# Refining a Three-Helix Minibinder against a Zinc-Ribbon Protein

The target was a zinc-ribbon protein from the bacterium Pseudidiomarina, possibly one domain of a longer chain. Zinc ribbons are small folds in which cysteines typically hold a zinc ion.

Target sequence: MAIIQCPSCNKRVSSRAEVCPYCDFQLAGRSPDELEQAQQRALQRRKEKLLGQSMLALLVAIGGFAYSFLEQPHPESWQAAVSYGAMALGLVWFIVNRVRILMVKRSR

The site lay on the target's helices, in two stretches of the chain: Gln44 to Leu70, and Met87 to Lys105. Much of it is greasy, with residues such as Leu51, Met55, Ile62, Phe65 and Phe94. Charge gathers toward one part of the site, where Lys47, Arg98 and Lys105 are positive and Glu48 is negative. A binder therefore had to offer both oily surface and well-placed charge.

The binder was a 91-residue minibinder with three helices.

Starting sequence: EVKKKKKILPKIYPKFMKKIKKNIKKGKKGLKKAIIATFYTHLIAFPFFQYLRRLAEEEEDEEEQEELNELQEHVQIHGLIILISLFLAAQ

Every structure and every outcome described here was computed, not measured in a laboratory. Each trial was compared with the parent sequence, meaning the best design so far, and a variant replaced the parent only if it was predicted to do better.

## Trial 1: Q76E

The complex between the target and the Q76E variant was predicted to be tighter than that of the parent sequence, so Glu76 was carried forward. The starting design had no pose clear enough to read, which leaves no earlier contacts for Gln76 on helix 3. In the new model, Glu76 lay against the target's Leu51, Ser54, Met55 and Phe94. Its side chain hydrogen-bonded to Ser54 and to the backbone of Met55. The gain may reflect the negative charge of glutamate, which makes for stronger hydrogen bonds than a neutral amide.

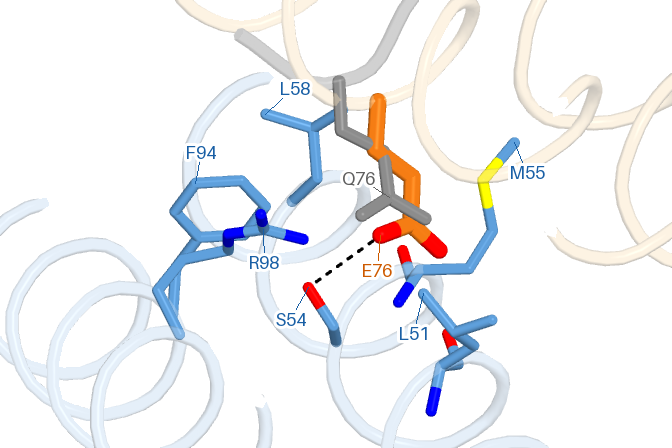
Close-up of Q76E beside the target's Leu51, Ser54, Met55 and Phe94, with the old side chain in gray, the new one in orange and target residues in blue. Dashes in these pictures mark polar contacts in a single prediction; the description keeps to bonds found in a majority of the models.

## Trial 2: L80F

After L80F, the binder was predicted to hold on to the target about as tightly as the parent sequence did, and the parent stayed unchanged. On helix 3, Leu80 had touched the target's Phe94, and Phe80 reached both Phe94 and Leu91. Elsewhere, the binder's Glu73 gained a salt bridge with Lys47, while Glu76 lost its contact with Phe94. The larger aromatic ring probably covered more oily surface, but any benefit was too small to show.

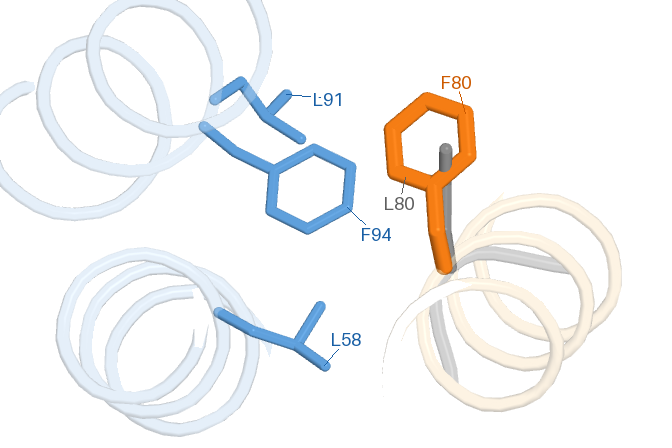
Close-up of L80F near the target's Leu58, Leu91 and Phe94.

## Trial 3: A45L + E62Q + N69D + E76Q

Scoring of A45L + E62Q + N69D + E76Q against the target placed its predicted affinity far below that of the parent sequence, which was kept. The variant gave no reliable pose, so only the parent's contacts can be described. Ala45, on helix 2, had grazed Met55. On helix 3, Glu62 had formed a salt bridge with Arg41, Asn69 had rested on Glu48 and Leu51, and Glu76 had held Ser54 and Met55. The group cannot be divided, though E76Q undid the only change in Trial 1, and its loss of charge is a likely contributor.

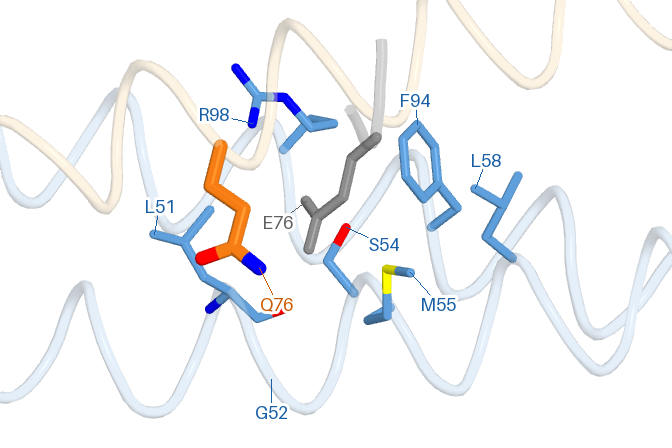
Close-up of E76Q, laid onto the earlier design's pose, near the target's Leu51, Ser54, Met55 and Phe94.

## Trial 4: H42E + E62S + E66L + E76L

The H42E + E62S + E66L + E76L variant was predicted to lose a great deal of affinity for the target, and the parent sequence stood. Again the model settled on no dependable pose. In the parent, His42 on helix 2 had touched Met55 and Ile62, Glu62 had paired with Arg41, and Glu66 had lightly met Gln44 and Lys47. Glu76 had made its hydrogen bonds to Ser54 and Met55. Leucine cannot form such side-chain bonds, which may explain part of the loss, but the four substitutions were not tested apart.

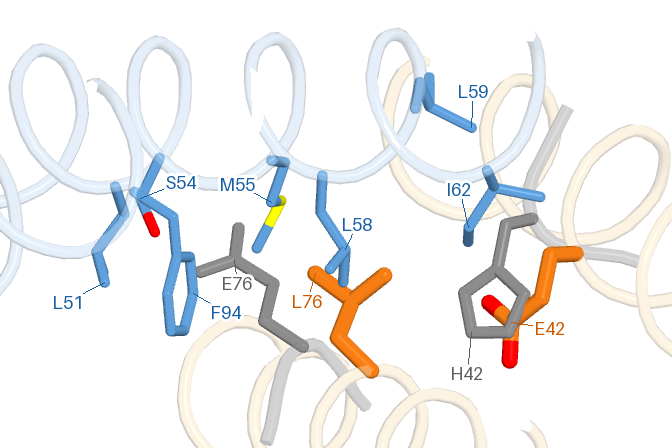
Close-up of H42E and E76L near the target's Leu51, Ser54, Met55, Ile62 and Phe94.

## Trial 5: L86Y

The complex between the target and the L86Y variant was predicted to be weaker than that of the parent sequence, which was retained. Leu86, on helix 3, had sat against the target's Phe65, whereas the variant had no pose firm enough to show where Tyr86 would go. Since this was a single substitution, the loss belongs to it. Tyrosine is bulkier than leucine and may not have fitted.

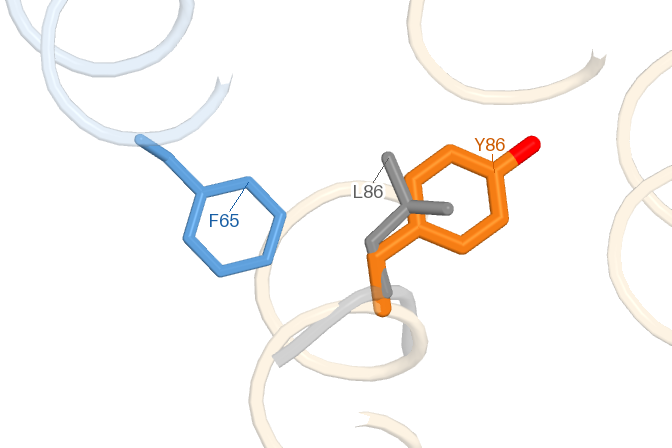
Close-up of L86Y near the target's Phe65.

## Trial 6: A45I + E62D + N69Y + E73Y

After A45I + E62D + N69Y + E73Y, the binder was predicted to hold on to the target far more loosely than the parent sequence did, so none of the four was kept. The variant's pose could not be trusted. In the parent, Glu73 on helix 3 had formed salt bridges with the target's Arg98 and Lys105. Ala45 had skimmed Met55, Glu62 had paired with Arg41, and Asn69 had touched Glu48 and Leu51. Replacing Glu73 with an uncharged tyrosine would give up two charge pairs, a plausible but unisolated cause.

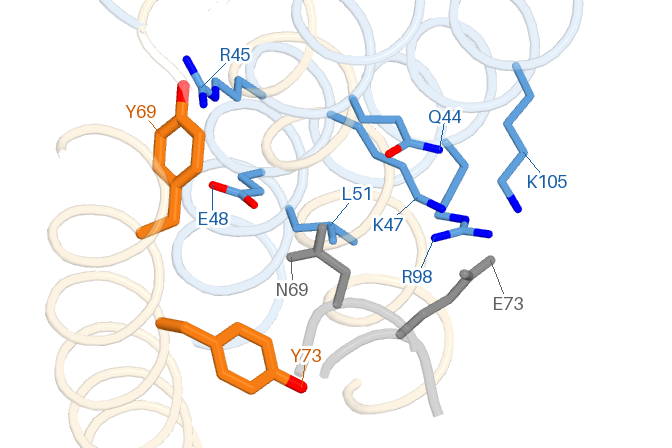
Close-up of N69Y and E73Y, laid onto the earlier design's pose, near the target's Lys47, Glu48, Leu51, Arg98 and Lys105.

## Trial 7: F87M

Scoring of F87M against the target placed its predicted affinity level with that of the parent sequence, which did not change. Phe87, near the end of helix 3, had leaned on the target's Phe65. The binder's Met87 kept that contact and added one with the target's own Met87. Both side chains are large and nonpolar, which may be why either served.

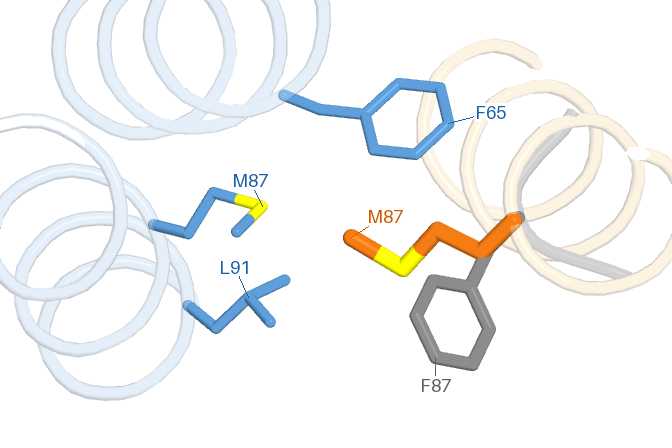
Close-up of F87M near the target's Phe65, Met87 and Leu91.

## Trial 8: L43H + R53M

The L43H + R53M variant was predicted to lose much of its affinity for the target, and the parent sequence remained. Both positions are on helix 2. Leu43 had only brushed Leu59, while Arg53 had lain against the target's Glu48. No convincing pose emerged for the variant. R53M removed a positive charge from beside an acidic residue, which may have hurt, but L43H came with it and the blame cannot be assigned.

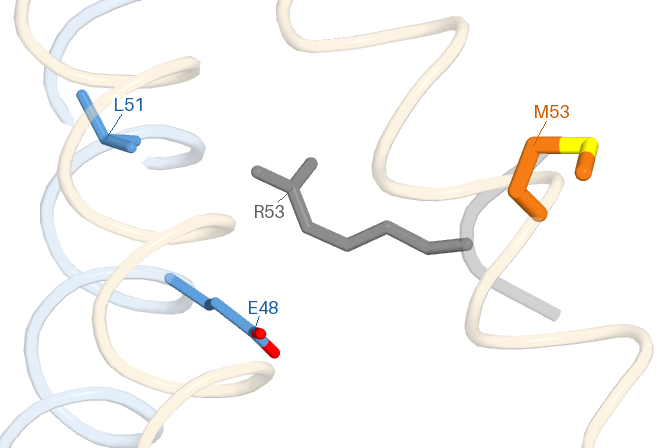
Close-up of R53M, laid onto the earlier design's pose, near the target's Glu48 and Leu51.

## Trial 9: I35V + E57R + L80F + L83Q

The complex between the target and the I35V + E57R + L80F + L83Q variant was predicted to be tighter than that of the parent sequence, and all four substitutions were carried forward. On helix 2, Val35 kept Ile35's contacts with Phe65, Ala66 and Phe69. Position 57 had held a glutamate close to the target's Glu48, and Arg57 now lightly touched that residue. On helix 3, Phe80 met Leu91, Phe94 and Ile95, where Leu80 had met only Phe94. Gln83 kept Ile62 and Phe65 but lost Ala61, and Phe46 lost Gly52. Relief of the repulsion between like charges at position 57 may have helped, though the trial did not isolate it.

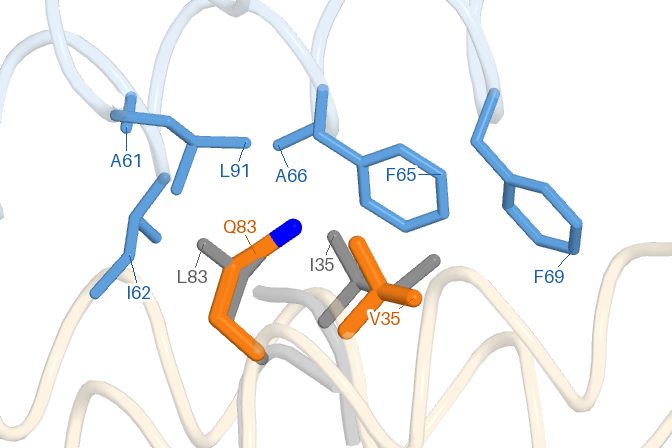
Close-up of I35V and L83Q near the target's Ala61, Ile62, Phe65, Ala66 and Phe69.

## Trial 10: Q50N

After Q50N, the binder was predicted to hold on to the target about as tightly as the parent sequence did, and the parent was left as it was. Gln50, on helix 2, had made only slight contact with the target's Gly52, and the shorter Asn50 made no steady contact. So little was at stake here that a neutral result is unsurprising.

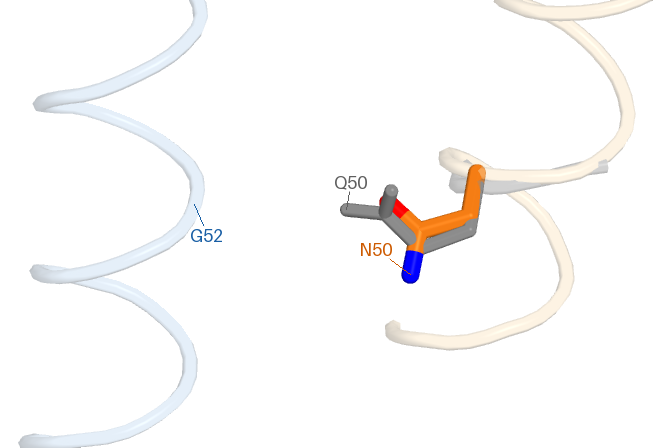
Close-up of Q50N near the target's Gly52.

## Trial 11: K15N + V75I + F80L + Q83L

Scoring of K15N + V75I + F80L + Q83L against the target placed its predicted affinity below that of the parent sequence, which was kept. Residue 15, on helix 1, touched nothing on the target before or after, and residue 75 grazed Met55 in both forms. Leu80 made only light contact with Leu58, Leu91 and Phe94, and lost Ile95. Leu83 kept Gln83's neighbors, Ile62 and Phe65. Elsewhere, the binder's Arg53 lost its salt bridge with Glu48, while Phe39 and Phe49 gained contacts with Leu59 and Met55. The smaller side chain at position 80 may have covered less surface, but the four changes remain entangled.

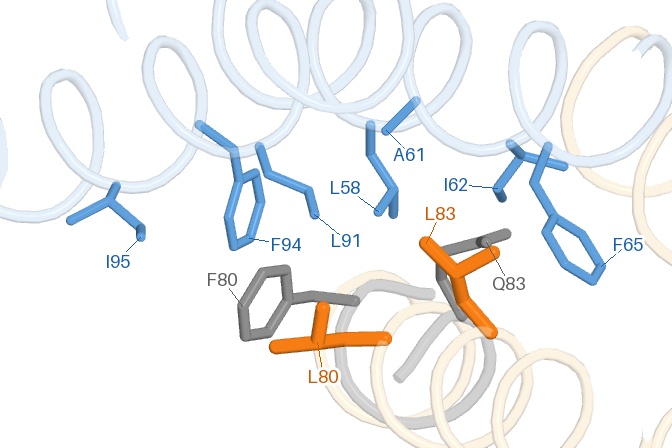
Close-up of F80L and Q83L near the target's Ile62, Phe65, Leu91, Phe94 and Ile95.

## Trial 12: L43R + R53D + Q65H + L86S

The L43R + R53D + Q65H + L86S variant was predicted to lose a great deal of affinity for the target, and the parent sequence stood. In the parent, Arg53 had formed a salt bridge with the target's Glu48. Leu43 had grazed Leu59, Gln65 had skimmed Gln44 and Glu48, and Leu86 had rested on Phe65. The variant had no pose worth interpreting. R53D would set an acid near an acid, a likely source of repulsion, though three other substitutions accompanied it.

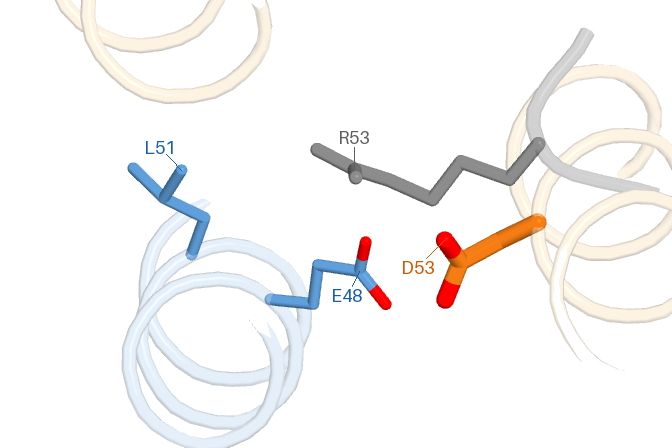
Close-up of R53D, laid onto the earlier design's pose, near the target's Glu48 and Leu51.

## Trial 13: E1S + Q65L + L86Q + F87M

The complex between the target and the E1S + Q65L + L86Q + F87M variant was predicted to be tighter than that of the parent sequence, and it became the new parent. Residue 1, in a loop, touched nothing before or after. Leu65 made the same faint contacts with Gln44 and Glu48 as Gln65 had. Gln86 met Phe65 more lightly than Leu86 had, while the binder's Met87 kept Phe65 and the target's Met87 and added Leu91. Elsewhere, the backbone of Glu62 gained a hydrogen bond to Gln44, and Glu73 gained contact with Leu51. These gains fit the result, but none can be credited to one substitution.

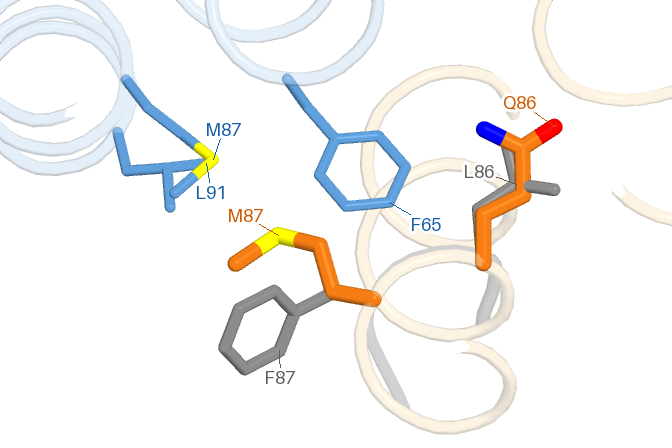
Close-up of L86Q and F87M near the target's Phe65, Met87 and Leu91.

## Trial 14: K11E + L65Q + E76Q + M87F

After K11E + L65Q + E76Q + M87F, the binder was predicted to hold on to the target far more loosely than the parent sequence did, and the parent was unchanged. Lys11, on helix 1, had touched nothing, and Leu65 had made only faint contacts. Met87 had met Phe65, Met87 and Leu91 of the target, and Glu76 had kept its hydrogen bonds to Ser54 and Met55. The variant's pose was too uncertain to read. Gln65 and Phe87 had both belonged to an earlier parent, so the lost charge at position 76 is the likelier cause, though not a proven one.

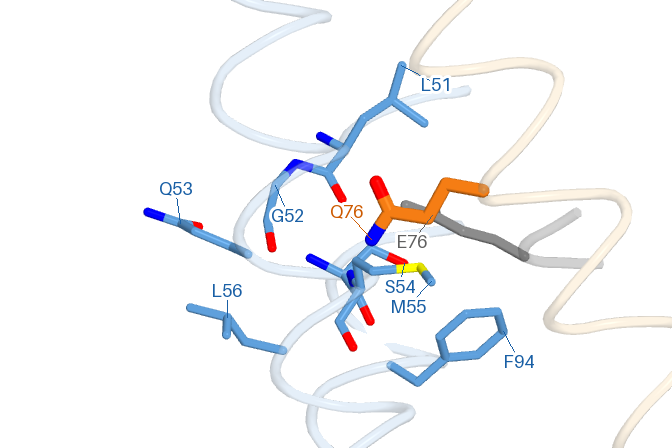
Close-up of E76Q, laid onto the earlier design's pose, near the target's Leu51, Ser54, Met55 and Phe94.

## Trial 15: L31H + E73D + V75T + E76A

Scoring of L31H + E73D + V75T + E76A against the target placed its predicted affinity far below that of the parent sequence, which was retained. This time the contacts could be read. His31 lost Leu31's contact with Phe69, and Thr75 lost a faint touch on Met55. Asp73 kept its salt bridges with Arg98 and Lys105 but no longer lay against Arg98. Ala76 kept only Phe94, giving up both hydrogen bonds. Arg53 also lost its salt bridge with Glu48, despite small gains by Phe39, His42 and Leu43. Alanine's small, nonpolar side chain cannot replace glutamate's bonds, which probably mattered, but the group was not separated.

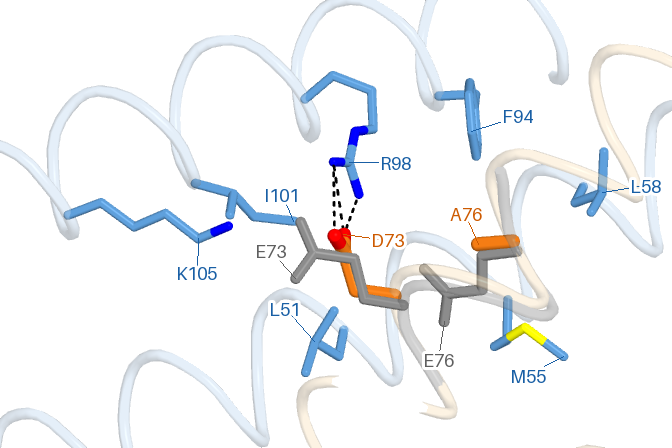
Close-up of E73D and E76A near the target's Leu51, Met55, Phe94, Arg98 and Lys105.

## Trial 16: P14E + L52I + V75I + Q83L

The P14E + L52I + V75I + Q83L variant was predicted to lose affinity for the target, so the parent sequence was kept. Residues 14 and 52 made no steady contact in either form, and Ile75 lost Val75's light touch on Met55. Leu83 kept Ile62 and Phe65 and even added Ala61. Elsewhere, Arg53 lost contact with Glu48 and Phe80 lost Ile95, while Asn69 gained Lys47 and Gln86 gained firmer contact with Phe65. This mixed picture does not clearly explain the result.

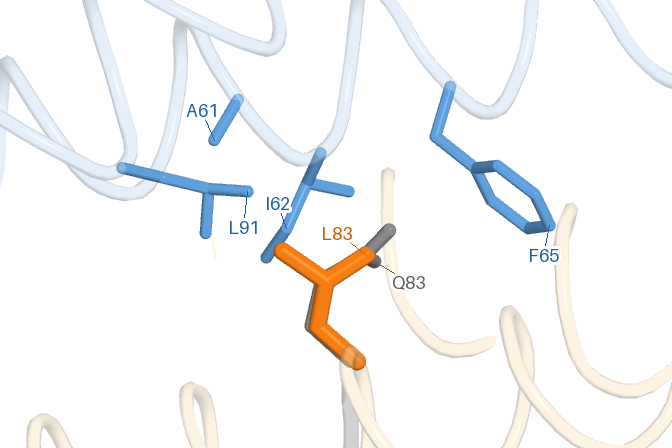
Close-up of Q83L near the target's Ala61, Ile62, Phe65 and Leu91.

## Trial 17: K5E + F49L

The complex between the target and the K5E + F49L variant was predicted to be tighter than that of the parent sequence, and both substitutions were carried forward. Neither residue 5, on helix 1, nor residue 49, on helix 2, had steady contact with the target before or after. Changes appeared elsewhere: Phe46 gained Leu58 but lost Leu56, Gln50 gained Met55, Glu66 gained Gln44, and His42 lost Met55. The contacts do not show how the two substitutions led to the gain.

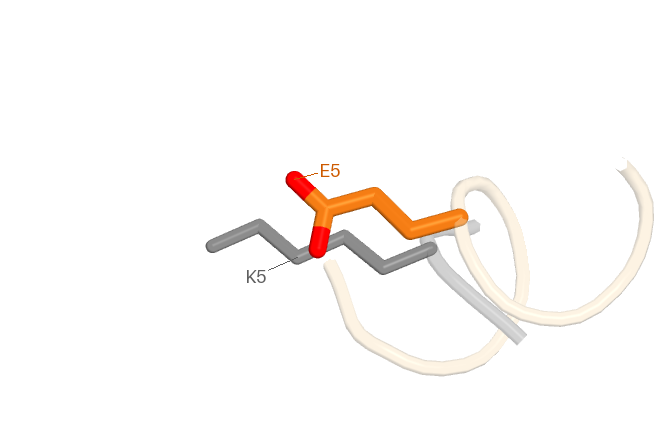
Close-up of K5E on the binder's helix 1, where no target residue is close enough to be drawn.

## Trial 18: E73L

After E73L, the binder was predicted to hold on to the target far more loosely than the parent sequence did, and the parent was not replaced. Glu73 had formed salt bridges with the target's Lys47, Arg98 and Lys105 and had lain against Leu51. The variant gave no trustworthy pose. With only one substitution made, the loss can be assigned to it, and the likely reason is that leucine has no charge to offer three basic residues.

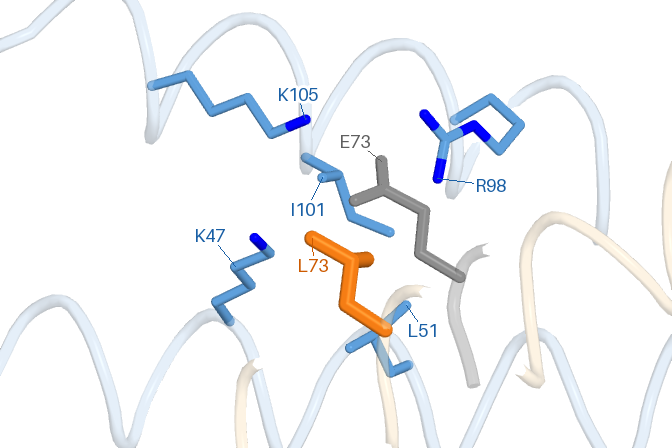
Close-up of E73L, laid onto the earlier design's pose, near the target's Lys47, Leu51, Arg98 and Lys105.

## The final design

The best design overall was the parent sequence that emerged from Trial 17. It was predicted to bind far more tightly than the starting design, and its modelled interface was confident.

Final sequence: SVKKEKKILPKIYPKFMKKIKKNIKKGKKGLKKAVIATFYTHLIAFPFLQYLRRLAREEEDEEELEELNELQEHVEIHGFIIQISQMLAAQ

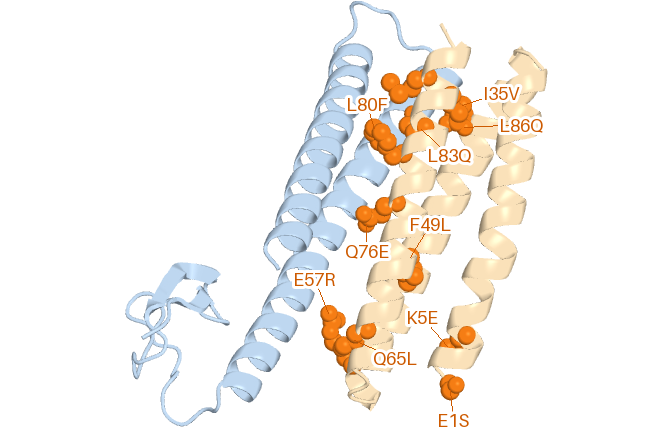
The whole final complex, with the target in pale blue, the binder in pale orange and the side chains that differ from the start as orange spheres.

## What this target wants from a binder

The predictions favor an interface carried by helices 2 and 3, with acids on helix 3 placed against the target's polar and basic residues. Position 76 wants glutamate, which reaches Ser54 and Met55. Q76E helped on its own, and every group that replaced Glu76 with glutamine, leucine or alanine fared far worse. Position 73 also wants glutamate, facing Lys47, Arg98 and Lys105. E73L alone was very costly, and the groups containing tyrosine or aspartate there also did badly.

On helix 2, the predictions favor positive charge near the target's Glu48. Arg53 and Arg57 both formed salt bridges with it in the final model. The support is indirect, because substitutions at both positions were tested only in groups.

The oily part of the site wants nonpolar side chains of suitable size. Val35 faces Phe65, Ala66 and Phe69, while Phe80 faces Leu91, Phe94 and Ile95. Position 87 accepted phenylalanine or methionine about equally when tested alone. Position 86 is less forgiving: tyrosine alone was unfavorable, while glutamine appeared in a better group. Position 83 seems to prefer glutamine to leucine, but both returns to leucine came with V75I, and the contacts do not explain the preference.

What the predictions advise against is removing the acids at 73 and 76, or placing an acid opposite Glu48. They also warn against judging a substitution by its contacts alone, since K5E + F49L was predicted to help without either residue touching the target.